# Side-chain variants of a minibinder against ribonuclease VapC

Target, ribonuclease VapC: MSIVIDASVALKWVLDEPGQVEADALLENELIAPSLWLLEAANALWRRSVRGELSTAEAEERLSELFHAPVTSIRIEEDLVSAARLAGEFSHPVYDCLYLALALRENTYVVTADQRFYGAVANHPTFAGAVRLLVHP

Starting minibinder: SEAEDRRLARMLRKMLREVHAATPGQQPRVIREGRAVIAEAEGAGSEDREVRYLLFKAIKAVRKAEEELDALRAQ

The two are predicted to dock like this:
């Protein structure tokens, strides 16, 4: 029923990038994310502006738009210990593992456009199905 | 309320159709009217999933229309 999304998917909603159609299709579902997702989106937009891919004003506008995205933000505190355990197991940043921890607790999956996050989990014997790519190469 | 959510959804759908159908000459009007619709829907603060979805789509559509208009005027 609900699907977890991350900042890499959310960026597809507001940037002119490959995967927009697939990301927009997710909006027909009940979407949830750890409350950190907007901060991670803000950081990703800032990085694009530092690289000259967006102006500062454009990055601010896109972040402002994401405040209206139909995503239910979930408090992270319940999932922090689980996320830290997963981060140790996958040798992967805690902030990505928050999305996985939420998905496991809610008996659902994360959709991501981040190949590195997907690749970290995809071959795990227990958790491989809990992270899915938005677009497969 | 449920009735207010239905009204907001109808209003947003109508605005989206008008922005989608607008000719270049109509863009300034539909952008102005679209901004007003967005402001009203934002002010309502609806938690209804369809209203939130339509509002998000409306905000993106008006931005795209503004960008198209700005690009034409810069030529």
């Amino acid at each position: 029923m609900s699907i977890v999304i991350d900042a890499s998917v959310a960026l597809k909603w507001v940037l002119d990038e490959p995967g927009q159609v697939e990301a927009d299709a997710l909006l027909e579902n009940e979407l949830i994310a750890p409350s950190l997702w907007l901060l991670e989106a803000a950081n990703a937009l800032w990085r694009r502006s530092v690289r000259g891919e967006l102006s500062t004003a454009e990055a601010e506008e896109r972040l402002s738009e994401l405040f209206h995205a139909p995503v239910t933000s979930i408090r992270i505190e319940e999932d922090l210990v689980s996320a830290a355990r997963l981060a140790g197991e996958f040798s992967h940043p805690v902030y990505d593992c928050l999305y996985l921890a939420l998905a496991l607790r809610e008996n659902t999956y994360v959709v991501t456009a981040d190949q590195r996050f997907y690749g970290a989990v995809a071959n795990h014997p227990t958790f491989a199905g809990a992270v899915r790519l938005l677009v497969h190469p | 309320s449920e009735a207010e959510d239905r009204r907001l959804a109808r209003m947003l759908r109508k605005m989206l159709r008008e922005v989608h159908a607008a000719t270049p000459g109509q863009q300034p009007r539909v952008i102005r009217e679209g901004r007003a619709v967005i402001a009203e829907a934002e002010g309502a603060g609806s938690e209804d999933r369809e209203v939130r979805y339509l509002l998000f789509k409306a905000i993106k559509a008006v931005r795209k229309a503004e960008e198209e208009l700005d690009a034409l005027r810069a030529q």

All structures and binding outcomes described here were computed rather than measured.

## Contacts around target His68, Pro70 and Leu27

Step 1 changed binder glutamate 42, in helix 2, to isoleucine, and computed binding went up. The glutamate had both hydrogen-bonded to target His68 and rested against it, whereas isoleucine kept only the packing. A nonpolar side chain may suit this spot because it covers the histidine ring without the cost of stripping water from a carboxylate. The variant became the baseline, the best design so far, on which the next edit was made.

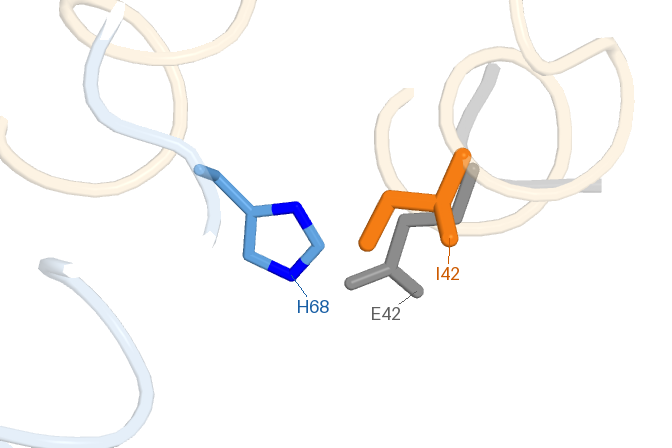
Binder glutamate 42 to isoleucine beside target His68, with the old side chain gray, the new one orange and the target blue. Each close-up shows one of several predicted models, with close polar atoms joined by dashes; the text follows the consensus of the predictions, so the two can differ.

In step 2, changing binder tyrosine 53 to valine, in helix 3, was predicted to boost binding. The tyrosine had leaned on target Leu27, while the valine met target Pro70 instead. The compact side chain possibly fitted better against the loop carrying that proline. Val53 was carried forward.

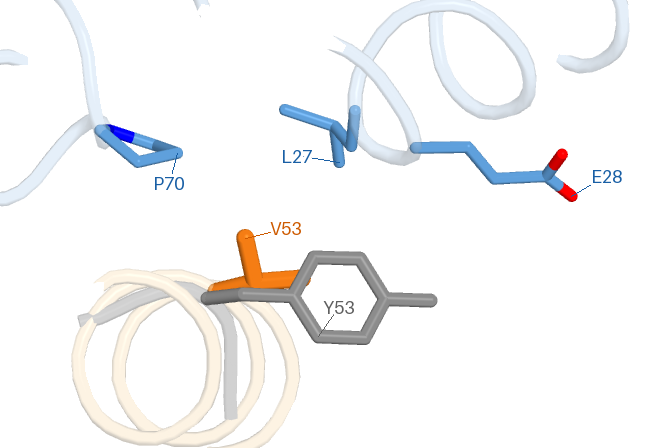
Binder tyrosine 53 to valine, with target Leu27, Glu28 and Pro70.

Step 3 combined two edits in binder helix 3, arginine 49 to histidine and phenylalanine 56 to tyrosine. Computed binding went down sharply, and neither was kept. Arg49 had hydrogen-bonded to the backbone of target Leu27 and Glu28, whereas histidine lay against target Glu30. Tyr56 retained most of the phenylalanine's target partners, exchanging Leu66 for Glu65, but brought a hydroxyl into a largely nonpolar site. Either edit, or both, could have caused the loss.

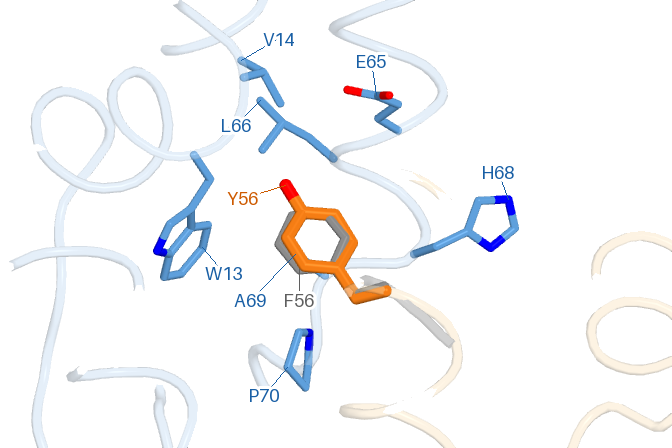
Binder phenylalanine 56 to tyrosine amid target residues including Trp13, Glu65, Leu66 and Pro70.

Changing binder lysine 57 to arginine in step 4 left computed binding about level. The lysine, in helix 3, had only grazed target Leu27. Arginine formed salt bridges with target Asp24 and Glu28 and a hydrogen bond to the Asp24 backbone, but competition from water may have cancelled their benefit. The baseline kept Lys57.

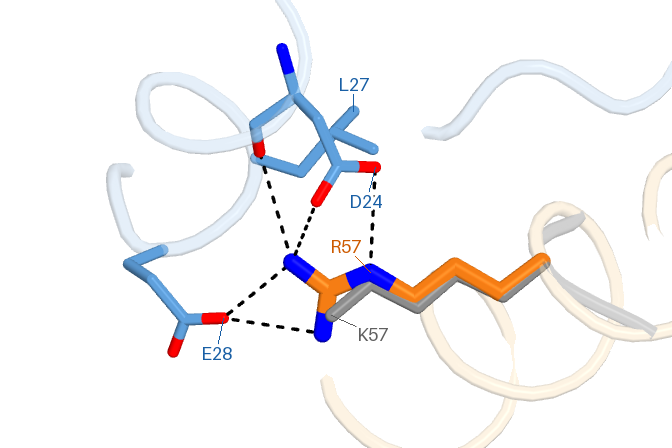
Binder lysine 57 to arginine, with target Asp24, Leu27 and Glu28.

## The middle of binder helix 3

Step 5 converted binder phenylalanine 56 to leucine, which was predicted to diminish binding. The ring had contacted target Trp13, Leu27, Leu66, His68, Ala69 and Pro70, and leucine reached only Trp13 and Leu27. Nearby binder residues gained some contacts and lost others. Hydrophobic character alone seemed insufficient without the breadth of the ring, and Phe56 stayed.

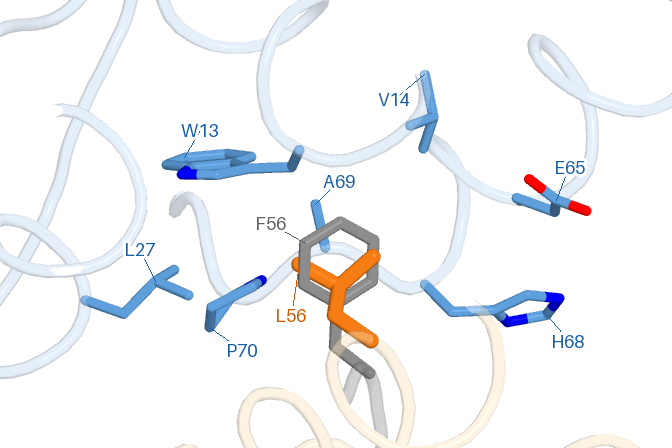
Binder phenylalanine 56 to leucine, with target residues including Trp13, Leu27, His68 and Pro70.

When step 6 changed binder arginine 63 to tyrosine, computed binding went down steeply. Although close to the like-charged target Arg62, the arginine had stretched along target Glu61, Arg62 and Glu65 and formed a salt bridge with Glu65. Tyrosine touched and hydrogen-bonded to Arg62 alone, and binder Lys64 lost its salt bridge to target Asp16. The new hydrogen bond apparently could not replace the lost packing and charge pairing, so the edit was dropped.

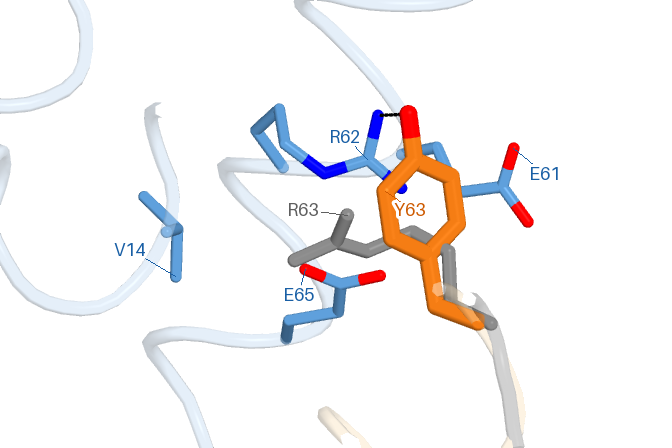
Binder arginine 63 to tyrosine, with target Val14, Glu61, Arg62 and Glu65.

Step 7 changed binder phenylalanine 56 to asparagine and lysine 64 to tyrosine, a pair predicted to diminish binding greatly. The small, polar Asn56 touched only target Pro70, and Tyr64 gave up the salt bridge to target Asp16 without finding a stable partner. Given step 5, removal of the ring probably contributed, although the two effects were not separated. The baseline was unchanged.

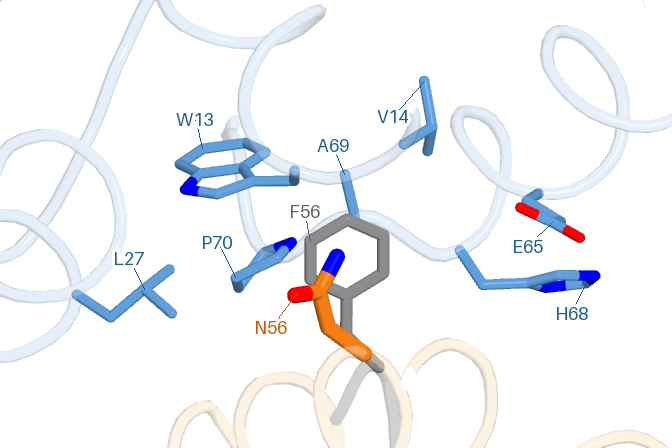
Binder phenylalanine 56 to asparagine, with target residues including Trp13, Leu27 and Pro70.

In step 8, binder isoleucine 59 was changed to asparagine, and computed binding went down. Isoleucine had lain against both Glu65 and His68 of the target, while asparagine kept only Glu65. Binder Phe56 also lost touch with His68, suggesting that Ile59 helped to seat the neighbouring ring. The isoleucine was retained.

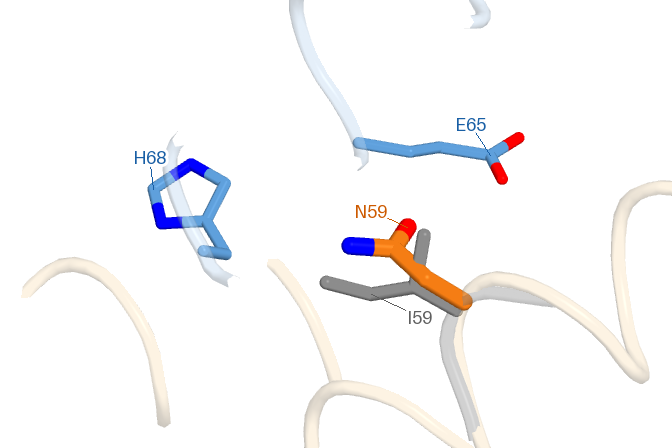
Binder isoleucine 59 to asparagine, with target Glu65 and His68.

Step 9, binder lysine 60 to valine, was predicted to boost binding. The lysine had made a salt bridge with target Asp24 and a hydrogen bond to the backbone of target Trp13. Valine made neither and only brushed target Trp13, Val14 and Glu65, while binder Arg49 gained a hydrogen bond to the backbone of target Asn29. These contacts did not clearly explain the gain, though a small nonpolar group may be easier to accommodate here than a charge. Val60 entered the baseline.

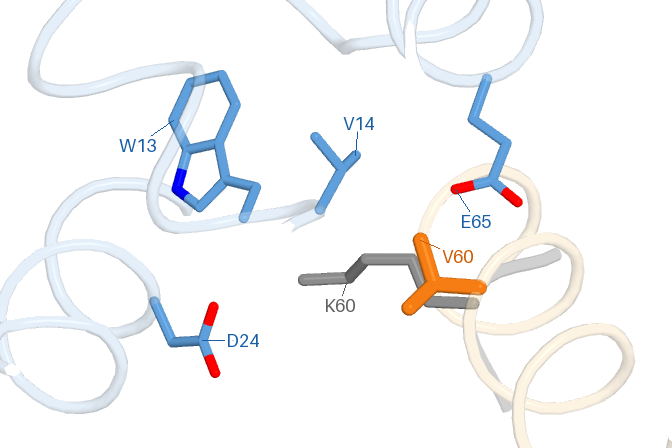
Binder lysine 60 to valine, with target Trp13, Val14, Asp24 and Glu65.

Changing binder isoleucine 59 to histidine in step 10 sent computed binding far down. Histidine touched target His68 but no longer target Glu65, and binder Ile42 lost its own contact with His68. The flat, polar ring seemingly disturbed the packing that the two isoleucines had shared. The edit was not adopted.

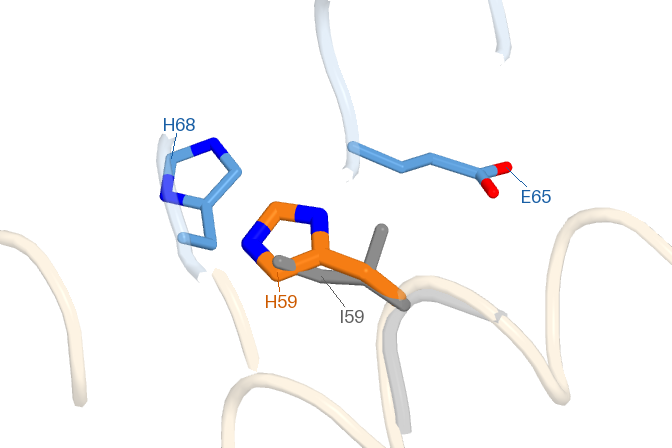
Binder isoleucine 59 to histidine, with target Glu65 and His68.

Step 11 repeated binder arginine 63 to tyrosine, now on the baseline containing Val60, and computed binding went down by a wide margin. Here the arginine had added a hydrogen bond to the backbone of target Val14 to its earlier contacts. Tyrosine merely rested against target Glu65. It had thus found different partners in the two backgrounds, and in neither did it reproduce the arginine's reach or salt bridge. Arg63 remained.

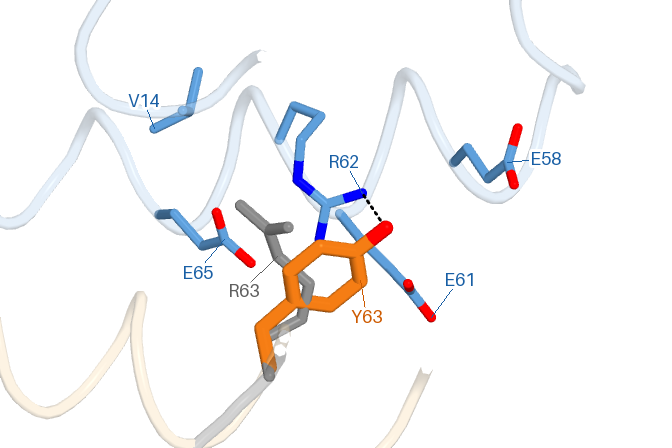
Binder arginine 63 to tyrosine, with target Val14, Glu58, Glu61, Arg62 and Glu65.

In step 12, the edit of binder isoleucine 59 to lysine was predicted to diminish binding severely. A hydrogen bond to target His68 replaced the packing against target Glu65 and His68. Binder Ile42 also parted from His68, and binder Arg52 from target Ala69 and Pro70. Together with the asparagine and histidine results, this suggested that position 59 needed nonpolar bulk, even beside an acidic target residue. The lysine was discarded.

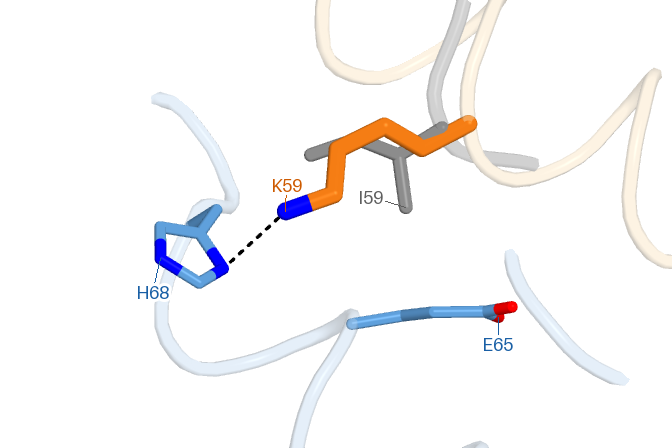
Binder isoleucine 59 to lysine, with target Glu65 and His68.

Step 13 changed binder phenylalanine 56 to valine, and computed binding went down sharply. Of the broad target patch under the ring, valine reached only Ala69. Binder Val53 and Val60 picked up contacts with target Leu27 and Val14, respectively, but evidently did not compensate. The result fitted a need for a large nonpolar surface at position 56, and the baseline stood.

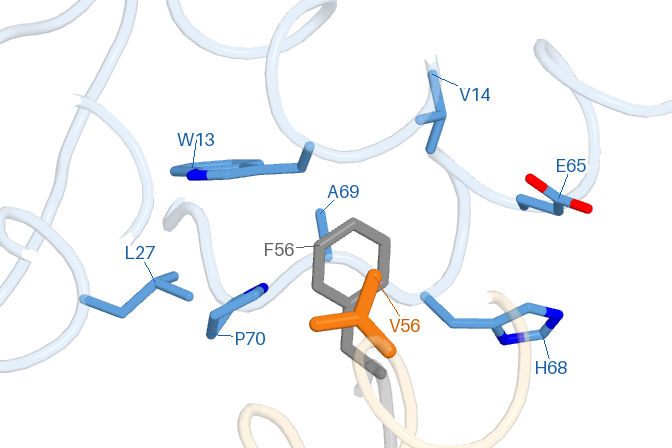
Binder phenylalanine 56 to valine, with target residues including Trp13, Val14, Leu27 and Ala69.

## The edges of the interface

Step 14 paired two edits toward the end of binder helix 3, glutamate 66 to arginine and glutamate 67 to aspartate. Computed binding went up. Glu66 had made no lasting target contact, whereas Arg66 formed a salt bridge with target Glu61, despite lying near target Arg62. The shorter Asp67 preserved a salt bridge to Arg62 while no longer sitting close to target Glu58 and Glu61. Binder Lys64 lost its pairing with target Asp16. Better charge matching plausibly explained the gain, but neither edit was tested alone. Both were carried forward.

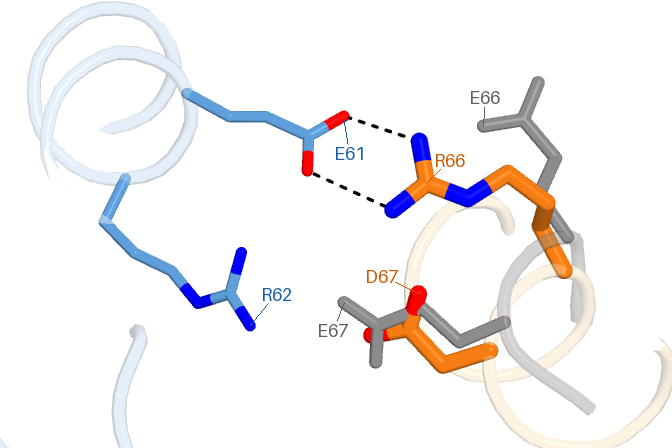
Binder glutamate 66 to arginine and glutamate 67 to aspartate, with target Glu61 and Arg62.

In step 15, changing binder arginine 49 to isoleucine made little difference to computed binding. The hydrogen bonds to the backbone of target Leu27 and Glu28 disappeared, and isoleucine found no consistent partner. Those bonds therefore seemed to add little. This hinted that Tyr56 was the costlier edit in step 3, although the replacement at position 49 and the background both differed. Arg49 was kept.

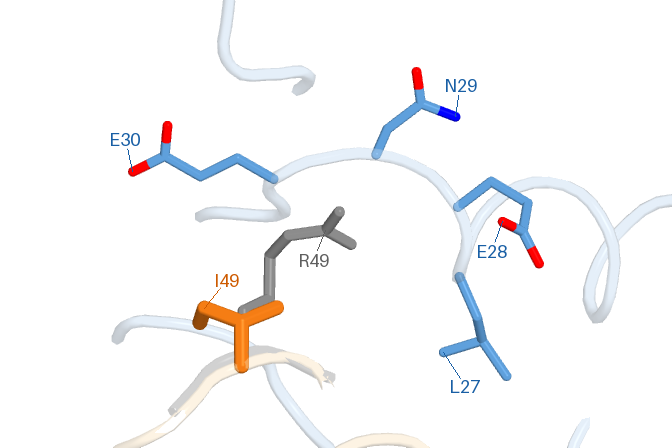
Binder arginine 49 to isoleucine, with target Leu27, Glu28, Asn29 and Glu30.

Step 16 changed binder isoleucine 42 to valine, and computed binding held roughly steady. Valine sat against target His68 as isoleucine had, so the extra carbon appeared dispensable. The baseline retained Ile42.

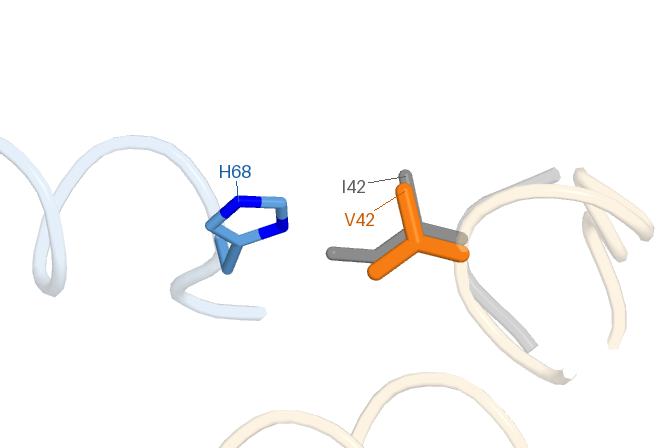
Binder isoleucine 42 to valine, with target His68.

Step 17, binder valine 60 to phenylalanine, was predicted to diminish binding. In place of valine's light contacts with target Trp13, Val14 and Glu65, the ring settled against target Gln20. Elsewhere, binder Phe56 lost its contact with Val14, binder Asp67 its salt bridge to target Arg62, and binder Arg49 its hydrogen bond to the backbone of target Glu28. Losses spread along the helix suggested that the larger side chain shifted its seating. Val60 stayed.

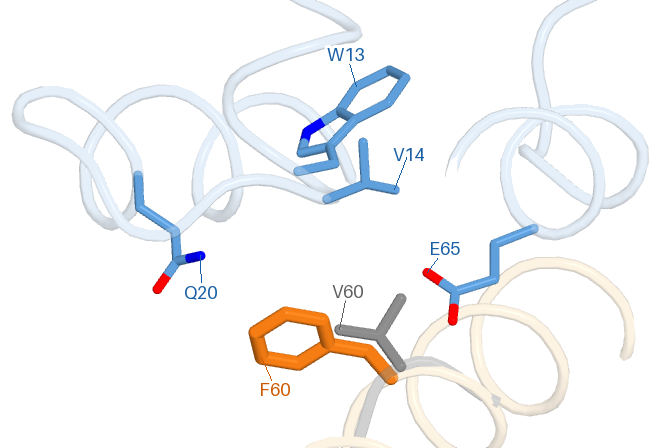
Binder valine 60 to phenylalanine, with target Trp13, Val14, Gln20 and Glu65.

## The interface as a whole

The highest-ranked design was that of step 14, with computed binding far above that of the start. It carried glutamate 42 to isoleucine, tyrosine 53 to valine, lysine 60 to valine, glutamate 66 to arginine and glutamate 67 to aspartate, and its interface was predicted with confidence.

Final minibinder: SEAEDRRLARMLRKMLREVHAATPGQQPRVIREGRAVIAEAIGAGSEDREVRVLLFKAIVAVRKARDELDALRAQ

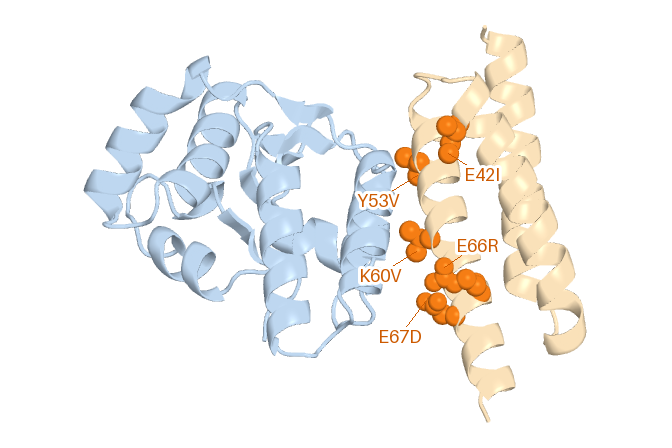
The whole final complex, with the target pale blue, the binder pale orange and side chains that differ from the start as orange spheres.

Against VapC, the predictions favored an interface carried by binder positions 56, 59 and 63, along one face of helix 3. Position 56 was best served by phenylalanine, spanning the largely nonpolar target patch of Trp13, Val14, Leu27, Leu66, His68, Ala69 and Pro70. Position 59 favored the nonpolar isoleucine against target Glu65 and His68. Position 63 favored the long, positive arginine, which paired with Glu65 and reached the backbone of Val14.

Around this core, the predictions preferred isoleucine or valine at binder position 42 and compact valines at 53 and 60. They also favored binder Arg66 and Asp67 together, opposite the complementary charges of target Glu61 and Arg62. They argued against smaller side chains at 56, and possibly tyrosine there, as well as polar or charged residues at 59, lysine or a bulky ring at 60, and tyrosine at 63. Adding polar contacts at binder position 57 or removing them at 49 scarcely changed computed binding, so the predictions favored preserving the fit of the core over collecting hydrogen bonds at its edge.